# Side-chain substitutions in a minibinder against a Flavobacteriales protein

The target was a large polyvalent protein-associated domain-containing protein from Flavobacteriales.

Target sequence: MQITEQKDLKAEELRTAIRSVMTRVAQKYGAGSARYANYGSDSLAKQNDADLLVTAKRVVRVGTANLNDLAGEGLQVSHLNKITELNDEFNDLLIEQKLKIGERDIQQEDRVEDGNKIYMLLTKYTQTGQDIWESSDVAKYNDYIIYNTPSGEEPPEDPQL

Starting binder sequence: MSEEERRERRERRSERLREIVREEVRDRLERMIRRGATKAKVDSLEELFKELRKVPGFREIAEEFEEELEEIRRRVR

Predicted starting complex, target first:
């Protein structure tokens, strides 16, 4: 199964798991409520991959905070753990997809060499490096931050009031 | 999968990422040697090296190819 197909299937599994939680949230608070909106699941089916990753984390965080309130609606920690598991798997497939695309692209003979292309490539690859190490190793994560100076020095904190 | 296995996978992926960037730099240098360099193309590649130095994980790639870039700059005049 191609990496893109695996990623899309996992994304849909993840959406299904999120919807299961959001059904219970709607039962408790109402789908039009501020409490429901705080979960950030609006337009779930249309969210791109990056937004879906963020939504899944927010649903777990807010759902965990409201776990006792939602017990009457049948929400269990296992439902939130399932979302985290699926989101980790989804993220893993996204990283693999990014790497495979990059490996494929360096094999192409005809490439556009311009300033925008170079900058977009750097932004893409630094973000991929951050994605690999996010929440696992801060020092390695920081290796993929773009610092404004060649030495990695921080810019002036507040150059002018 | 164990935590140790997950860390090893992250290390391998990080190396794959750096190899992608290294090959991008190498390919641009080789194209410039093969097809000839213009001032604009060399300026663009020097900007890439400047940007790579801003990223600790990619800085060594700029250092690895710095001498080749300087040689190409000398050819352009």
């Amino acid at each position: 199964m191609q990496i893109t197909e695996q990623k899309d299937l996992k994304a849909e599994e993840l959406r299904t798991a999120i919807r299961s939680v959001m059904t219970r949230v709607a039962q408790k608070y109402g789908a039009g409520s501020a409490r429901y909106a705080n979960y950030g699941s609006d337009s779930l089916a249309k969210q791109n991959d990056a937004d879906l990753l963020v939504t899944a984390k927010r649903v777990v965080r807010v759902g965990t905070a409201n776990l006792n309130d939602l017990a009457g609606e049948g929400l269990q920690v296992s439902h939130l753990n399932k979302i985290t598991e699926l989101n980790d798997e989804f993220n893993d497939l996204l990283i693999e997809q990014k790497l495979k695309i990059g490996e494929r692209d360096i094999q192409q003979e005809d490439r556009v060499e311009d300033g925008n292309k170079i900058y977009m490539l750097l932004t893409k690859y630094t973000q991929t490096g951050q994605d690999i190490w996010e929440s696992s190793d801060v020092a390695k994560y920081n290796d993929y931050i773009i610092y404004n100076t060649p030495s990695g020095e921080e810019p002036p904190e507040d150059p002018q009031l | 999968m164990s935590e140790e296995e997950r860390r090893e996978r992250r290390e391998r992926r990080s190396e794959r990422l750096r190899e992608i960037v290294r090959e991008e730099v190498r390919d641009r240098l080789e194209r410039m040697i093969r097809r000839g360099a213009t001032k604009a193309k060399v300026d663009s590649l020097e900007e890439l090296f400047k940007e790579l130095r801003k990223v600790p994980g990619f800085r060594e790639i700029a250092e690895e190819f710095e001498e080749e870039l300087e040689e190409i700059r000398r050819r352009v005049r």

All structures and outcomes described here were predicted computationally, and none was measured.

## 1. Candidate p.Glu11Ala + p.Leu52Asn

In the starting design, the first parent, binder Glu11 (helix 1) lay against target Trp133, while Leu52 (helix 2) grazed target Leu122. The pair was predicted to be strongly deleterious. No reliable binding arrangement emerged, so neither substitution could be singled out.

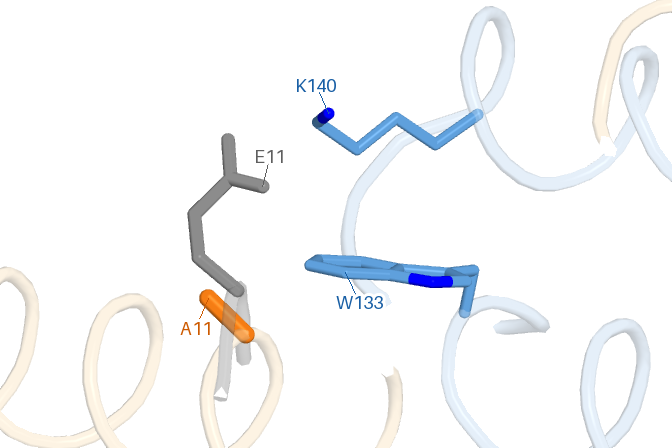
Close-up of p.Glu11Ala with target Trp133 and Lys140, showing the old side chain in gray, the new in orange and target residues in blue. These views use one predicted model apiece and draw its polar contacts as dashes; the text counts only contacts that most of the models share.

## 2. Candidate p.Ser44Leu + p.Arg53Phe + p.Phe58Met

In binder helix 2, Ser44 skimmed target Asp114, Gly115 and Ile118, and Arg53 had no consistent partner. Binder Phe58 (helix 3) nestled against target Leu122, Tyr125, Thr126 and Tyr144. The combination was predicted to be very harmful, and the binder could not be placed with confidence. Removing a ring from this largely hydrophobic patch may have contributed.

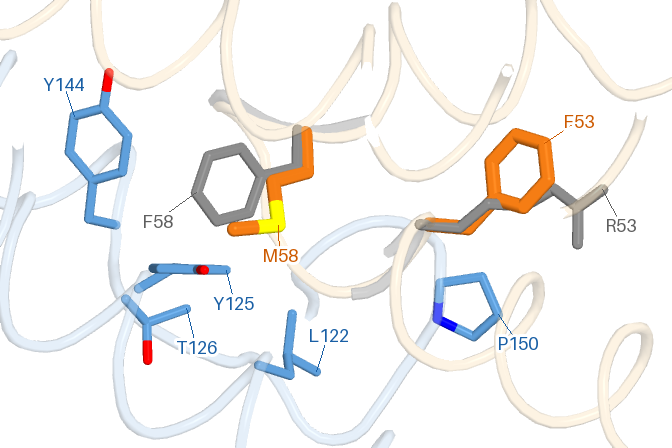
Substitutions p.Phe58Met + p.Arg53Phe, laid onto the parent's pose, with target Leu122, Tyr125, Thr126 and Tyr144.

## 3. Candidate p.Arg13Leu + p.Gly57Ala

Binder Arg13 (helix 1) formed salt bridges with target Asp92 and Glu96 while lying across Ile95, Leu99 and Ile132. Binder Gly57 (helix 3) shared a backbone hydrogen bond with target Asp143. These substitutions were predicted to be beneficial, and the candidate became the parent.

Leu13 kept the hydrophobic contacts, and binder Arg10 took over the bridge to Asp92. Ala57 retained the backbone bond and added packing against target Asp143 and Tyr144. Better nonpolar fit at either site could explain the gain.

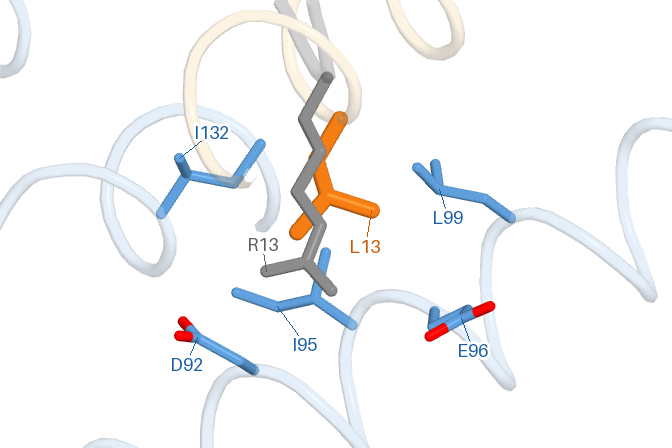
Substitution p.Arg13Leu with target Asp92, Ile95, Glu96, Leu99 and Ile132.

## 4. Candidate p.Arg10Ser + p.Ala57Asn

Binder Arg10 (helix 1) paired with target Asp92 and rested on Ile132 and Trp133; binder Ala57 met target Asp143 and Tyr144. Replacing both was predicted to be harmful, and the parent was kept. Ser10 hydrogen-bonded to the Ile132 backbone and still touched Trp133, while Asn57 preserved alanine's contacts. The lost salt bridge was therefore a plausible cause.

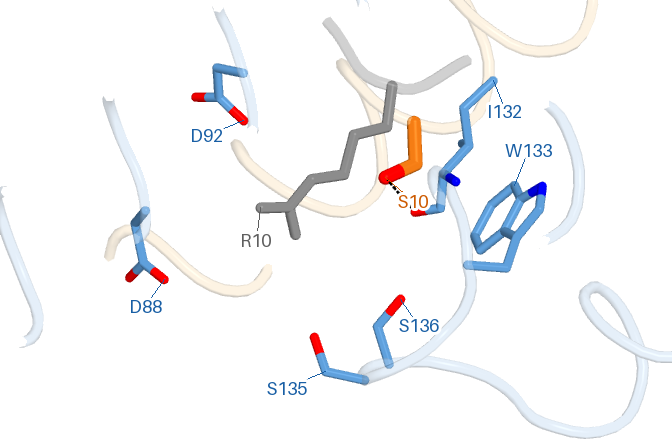
Substitution p.Arg10Ser with target Asp92, Ile132 and Trp133.

## 5. Candidate p.Leu17Ile + p.Pro56Asp + p.Ala57Asn

Binder Leu17 (helix 1) sat among target Leu99, Tyr125, Thr128 and Tyr144. In binder helix 3, Pro56 touched target Asp143 and Tyr147, and Ala57 touched Asp143 and Tyr144. The set was predicted to be highly deleterious and gave no dependable complex. Isoleucine's branching may have fitted poorly, or the new aspartate may have repelled Asp143.

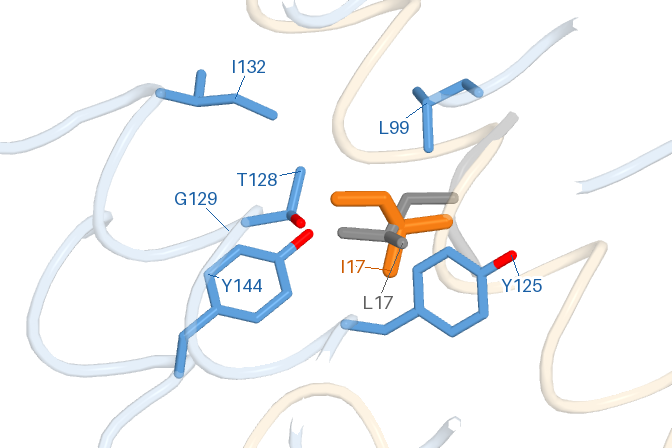
Substitution p.Leu17Ile with target Leu99, Tyr125, Thr128 and Tyr144.

## 6. Candidate p.Arg10Gln + p.Leu17Phe + p.Leu52Thr

Binder Arg10 bridged to target Asp92, Leu17 occupied the site around target Tyr125, and Leu52 brushed target Leu122. Together, the substitutions were predicted to be very harmful. Gln10 formed hydrogen bonds to target Ile132 and Ser136 but no salt bridge, and Thr52 remained peripheral. Phe17 kept leucine's partners and also reached Ile132, yet this site may have been sensitive to side-chain shape.

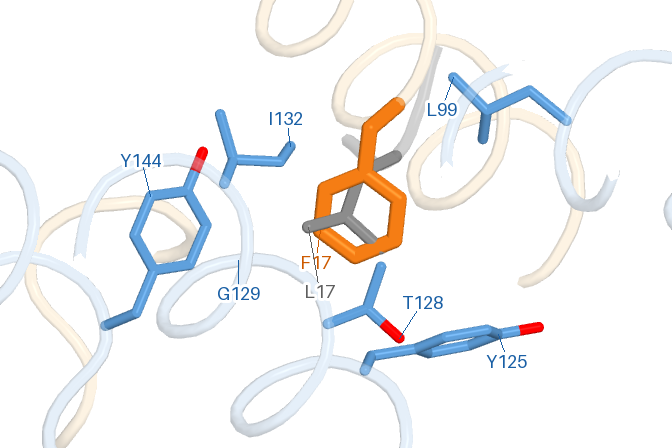
Substitution p.Leu17Phe with target Leu99, Tyr125, Thr128, Ile132 and Tyr144.

## 7. Candidate p.Lys54Asp + p.Ala57Tyr

Binder Lys54 (helix 2) lay along target Ile146 and Tyr147, sharing a backbone hydrogen bond with the latter, while Ala57 adjoined target Asp143 and Tyr144. The pair was predicted to be severely deleterious. Both positions kept their backbone bonds, but Asp54 missed Ile146 and Tyr57 found no new partner. Lysine's long aliphatic stem probably suited this loop better.

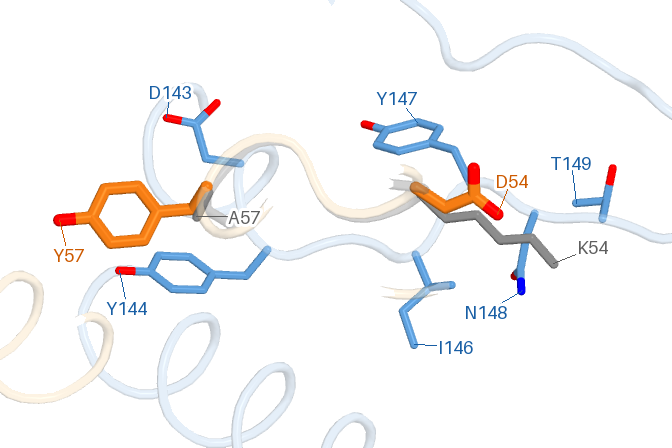
Substitutions p.Lys54Asp + p.Ala57Tyr with target Asp143, Tyr144, Ile146 and Tyr147.

## 8. Candidate p.Arg10Met + p.Arg18Glu + p.Leu52Met

In binder helix 1, Arg10 paired with target Asp92 and Arg18 hydrogen-bonded to target Tyr144; binder Leu52 only skirted target Leu122. This combination was predicted to be harmful. Glu18 and Met52 reproduced the old contacts, and Met10 still covered target Ile132 and Trp133. Hydrophobic contact apparently did not compensate for the missing salt bridge.

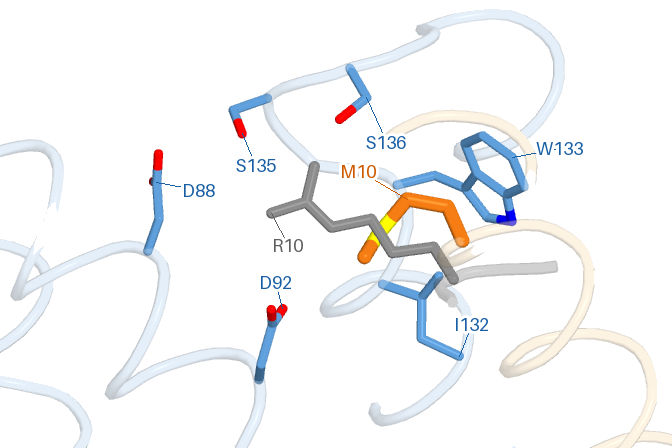
Substitution p.Arg10Met with target Asp92, Ile132 and Trp133.

## 9. Candidate p.Arg10Ile + p.Glu51Ser

Binder Arg10 engaged target Asp92, Ile132 and Trp133, and Glu51 (helix 2) leaned on target Tyr119 and Leu122. The candidate was predicted to be deleterious. Ile10 kept only the nonpolar partners, and Ser51 made little contact. Binder Arg6 picked up salt bridges to target Asp88 and Asp92, suggesting that a charge supplied from elsewhere was not enough to offset these losses.

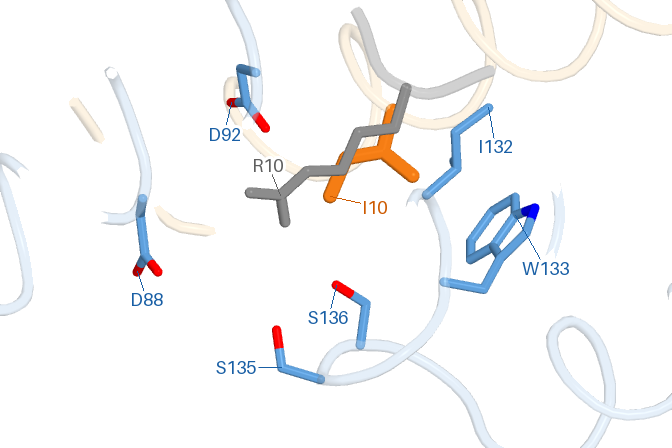
Substitution p.Arg10Ile with target Asp88, Asp92, Ile132 and Trp133.

## 10. Candidate p.Ser44Arg + p.Val55Ile

Binder Ser44 scarcely reached target Gly115. Binder Val55, in the loop between helices 2 and 3, contacted target Thr126, Tyr144 and Ile146. The two substitutions were predicted to be helpful, and both passed into a new parent.

Arg44 settled against Gly115 and made a backbone-mediated hydrogen bond with target Tyr119, as did binder Leu48. Ile55 exchanged Thr126 for target Leu122, which binder Leu52 now also met more closely. The longer side chains probably seated this edge more snugly, although their shares could not be separated.

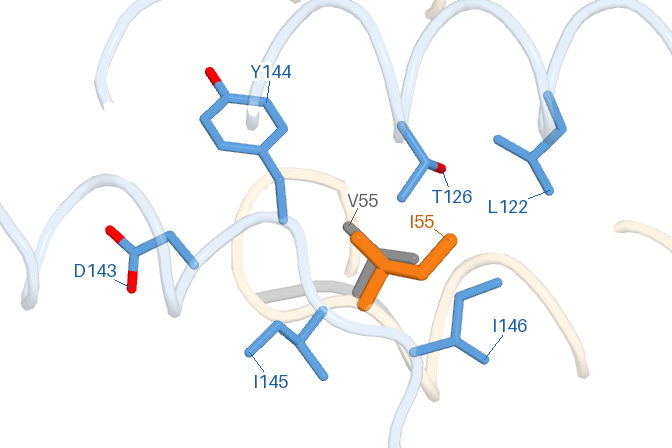
Substitution p.Val55Ile with target Leu122, Thr126, Tyr144 and Ile146.

## 11. Candidate p.Glu23Arg + p.Glu24Ala + p.Arg77Gln

Binder Glu23 and Glu24 (helix 1) both touched target Ile106, and Glu24 also met Ile118 and formed a salt bridge with Arg111. The binder's terminal Arg77 had no lasting contact. This set was predicted to be strongly harmful. Arg23 and Gln77 found no stable partner, and Ala24 retained only Ile106. Losing both packing and charge pairing was the likely cost.

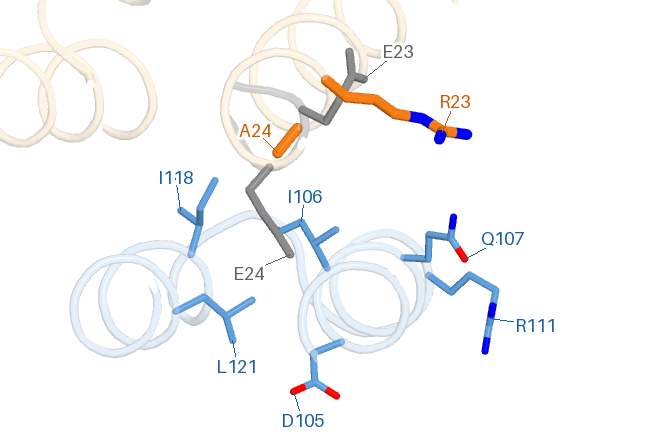
Substitutions p.Glu24Ala + p.Glu23Arg with target Ile106, Arg111 and Ile118.

## 12. Candidate p.Glu23Met + p.Arg31Tyr

Binder Glu23 rested on target Ile106. Further along helix 1, Arg31 bonded to the backbone of target Glu109 and paired with Glu113, despite lying near the like-charged Arg111. The substitutions were predicted to be highly deleterious. Without a trustworthy model of the complex, the cause remained unresolved.

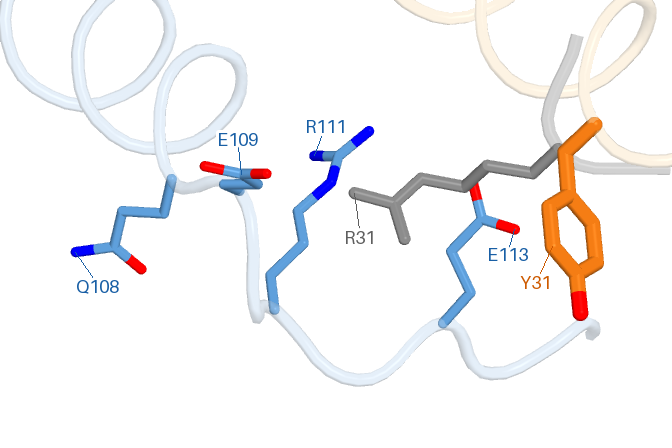
Substitution p.Arg31Tyr, laid onto the parent's pose, with target Glu109, Arg111 and Glu113.

## 13. Candidate p.Ser14Asp + p.Asp27Arg + p.Arg28Tyr

Along binder helix 1, Ser14 hydrogen-bonded to target Trp133, Asp27 paired with target Arg111, and Arg28 paired with target Glu113 while touching Ile118. The combination was predicted to be roughly neutral and did not displace the parent. Asp14 bonded to target Trp133 and Tyr144, Arg27 bonded to the backbone of target Ile106 and Gln108, and Tyr28 lay on Ile118. The new hydrogen bonds may have balanced the lost salt bridges.

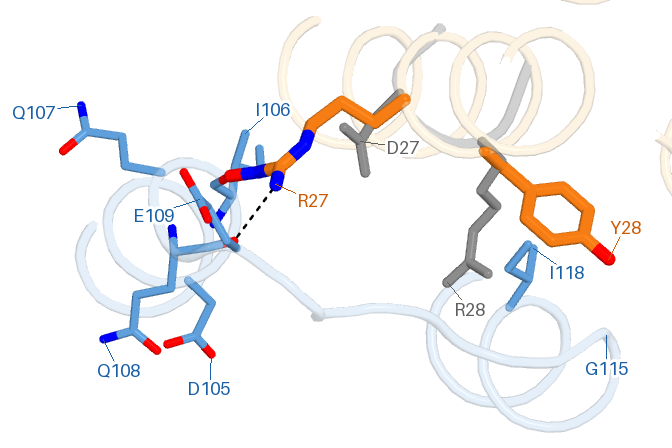
Substitutions p.Arg28Tyr + p.Asp27Arg with target Ile106, Gln108 and Ile118.

## 14. Candidate p.Asp27Glu + p.Leu52Glu

Binder Asp27 bridged to target Arg111 close to Glu113, and Leu52 adjoined target Leu122. Glutamate at both positions was predicted to be very harmful. Glu27 lost the bridge and merely brushed target Ile106, while Glu52 stayed against Leu122. Since candidate 13 had tolerated losing that bridge, placing a charge on a hydrophobic surface may have mattered more.

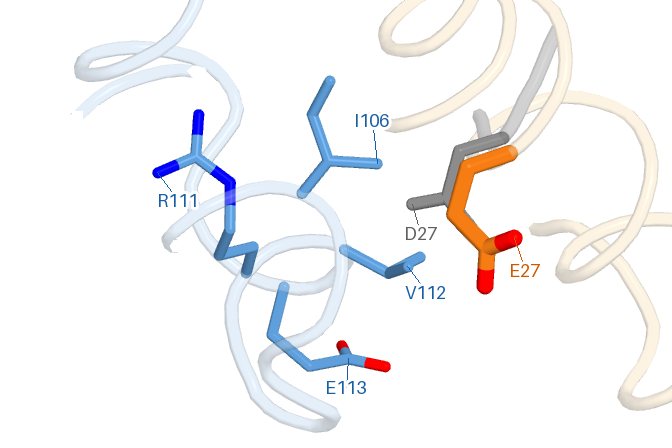
Substitution p.Asp27Glu with target Ile106, Arg111 and Glu113.

## 15. Candidate p.Val21Met + p.Arg31Gln + p.Phe58Met

Binder Val21 (helix 1) touched target Tyr125, Arg31 engaged target Glu109 and Glu113, and Phe58 spanned target Leu122, Tyr125 and Tyr144. The set was predicted to be deleterious. Met21 shifted to target Ile118 and Leu122, Gln31 lost arginine's polar bonds, and Met58 kept only Tyr125. As in candidate 2, methionine may have been a poor stand-in for the aromatic ring.

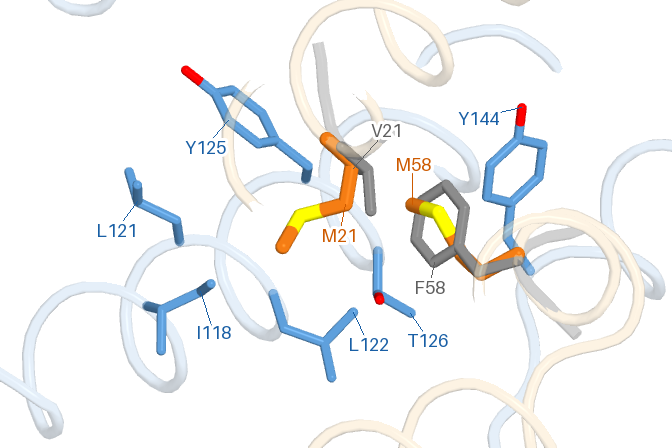
Substitutions p.Phe58Met + p.Val21Met with target Ile118, Leu122, Tyr125 and Tyr144.

## 16. Candidate p.Arg16Glu + p.Glu51Arg + p.Pro56Lys

Binder Arg16 (helix 1) formed salt bridges with target Glu96 and Glu103 and lay over Leu99. Binder Glu51 touched target Tyr119, and Pro56 met target Asp143 and Tyr147. These substitutions were predicted to be severely harmful. Glu16 forfeited both bridges, and Lys56 gained a backbone bond to Asp143 but lost Tyr147; Arg51 added target Leu122. Charge reversal beside two target glutamates was a likely contributor.

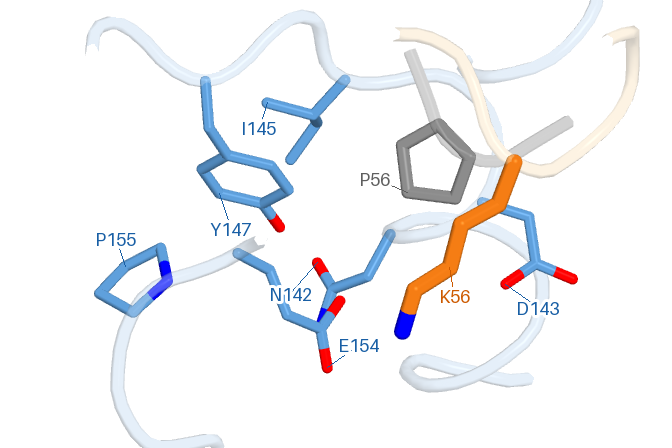
Substitution p.Pro56Lys with target Asp143 and Tyr147.

## 17. Candidate p.Ser14Ala + p.Val21Met + p.Arg28Tyr

Binder Ser14 bonded to target Trp133, Val21 contacted target Tyr125, and Arg28 engaged target Glu113 and Ile118. The three substitutions were predicted to be beneficial and were carried forward as the parent.

Ala14 rested on Trp133, Met21 spanned target Leu122 and Tyr125, and Tyr28 covered target Gly115 and Ile118. Broader nonpolar contact seemingly outweighed the polar bonds surrendered. Met21 and Tyr28 had each appeared earlier without an overall gain, so the benefit could be assigned only to the combination.

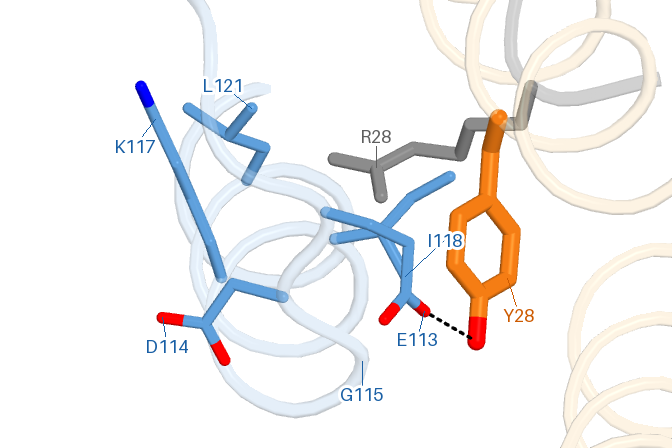
Substitution p.Arg28Tyr with target Glu113, Gly115 and Ile118.

## 18. Candidate p.Lys54Ala + p.Ile55Leu

Binder Lys54 ran along target Ile146 and Tyr147, and Ile55 touched target Leu122, Tyr144 and Ile146. Changing the pair was predicted to be harmful. Ala54 made only glancing contacts and lost the backbone bond to Tyr147, while Leu55 traded Leu122 for target Ile145. Shortening position 54 again appeared to loosen contact with the target loop.

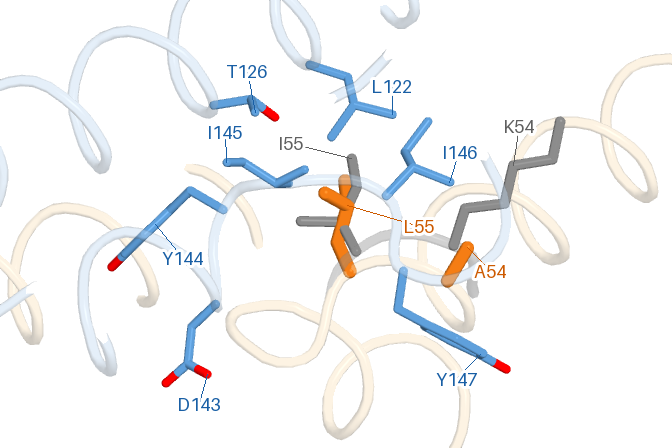
Substitutions p.Ile55Leu + p.Lys54Ala with target Leu122, Tyr144, Ile145, Ile146 and Tyr147.

## 19. Candidate p.Met21Ile + p.Arg31Trp

Binder Met21 lay against target Leu122 and Tyr125, whereas Arg31 now merely sat near the like-charged target Arg111. The candidate was predicted to be deleterious. Ile21 added target Leu121, and Trp31 grazed target Glu113. These local contacts did not explain the result, although packing was lost at binder Ala14, Arg16 and Ile55.

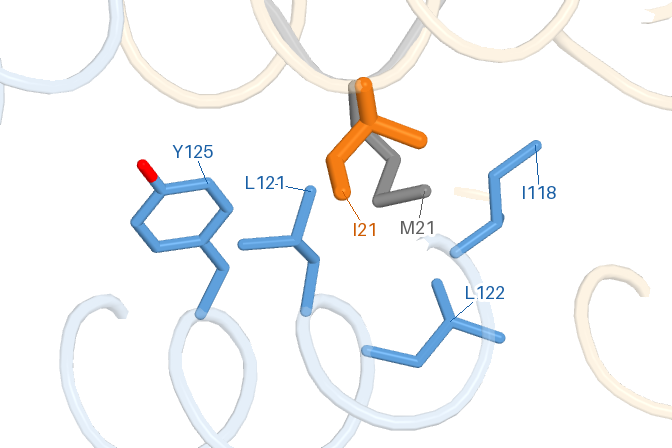
Substitution p.Met21Ile with target Leu121, Leu122 and Tyr125.

## The final design and the target's preferences

Candidate 17 was the best overall. It carried p.Arg13Leu + p.Ser14Ala + p.Val21Met + p.Arg28Tyr + p.Ser44Arg + p.Val55Ile + p.Gly57Ala and was predicted to be far better than the starting design, with a confidently modelled interface.

Final binder sequence: MSEEERRERRERLAERLREIMREEVRDYLERMIRRGATKAKVDRLEELFKELRKIPAFREIAEEFEEELEEIRRRVR

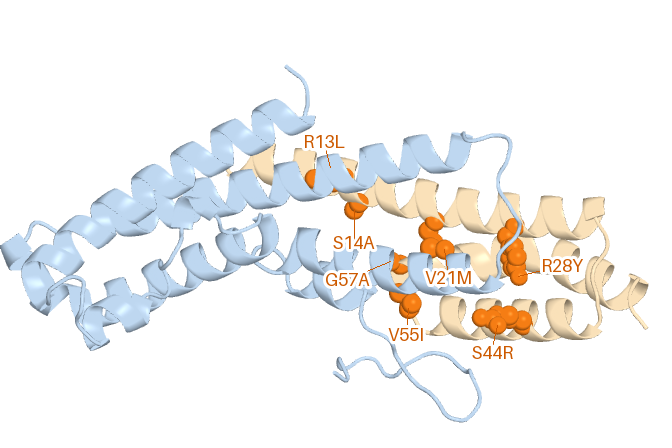
The final complex, with the target in pale blue, the binder in pale orange and side chains differing from the start as orange spheres.

Because every candidate combined substitutions, preferences at single positions remained inferences. The predictions favored a hydrophobic core in which binder Leu13, Leu17, Ile20, Met21 and Phe58 covered the surface around target Leu99, Leu122, Tyr125, Ile132 and Tyr144. Alanine suited binder positions 14 and 57, while larger side chains at 28 and 44 reached target Ile118 and Tyr119. Binder Lys54, Ile55, Pro56 and Ala57 held the target stretch from Asp143 to Tyr147 through packing and backbone hydrogen bonds.

Around this core, the predictions favored long, complementary charged residues: binder Arg10 against target Asp92, Arg16 against target Glu96 and Glu103, and Glu24 against target Arg111. They disfavored combinations that removed these charges, reshaped binder Leu17, shortened Lys54, enlarged Ala57 or exchanged Phe58 for methionine. Every candidate replacing binder Glu23, Arg31, Leu52 or Pro56 was also predicted to fare worse, so these residues were best retained, even where their contacts looked modest.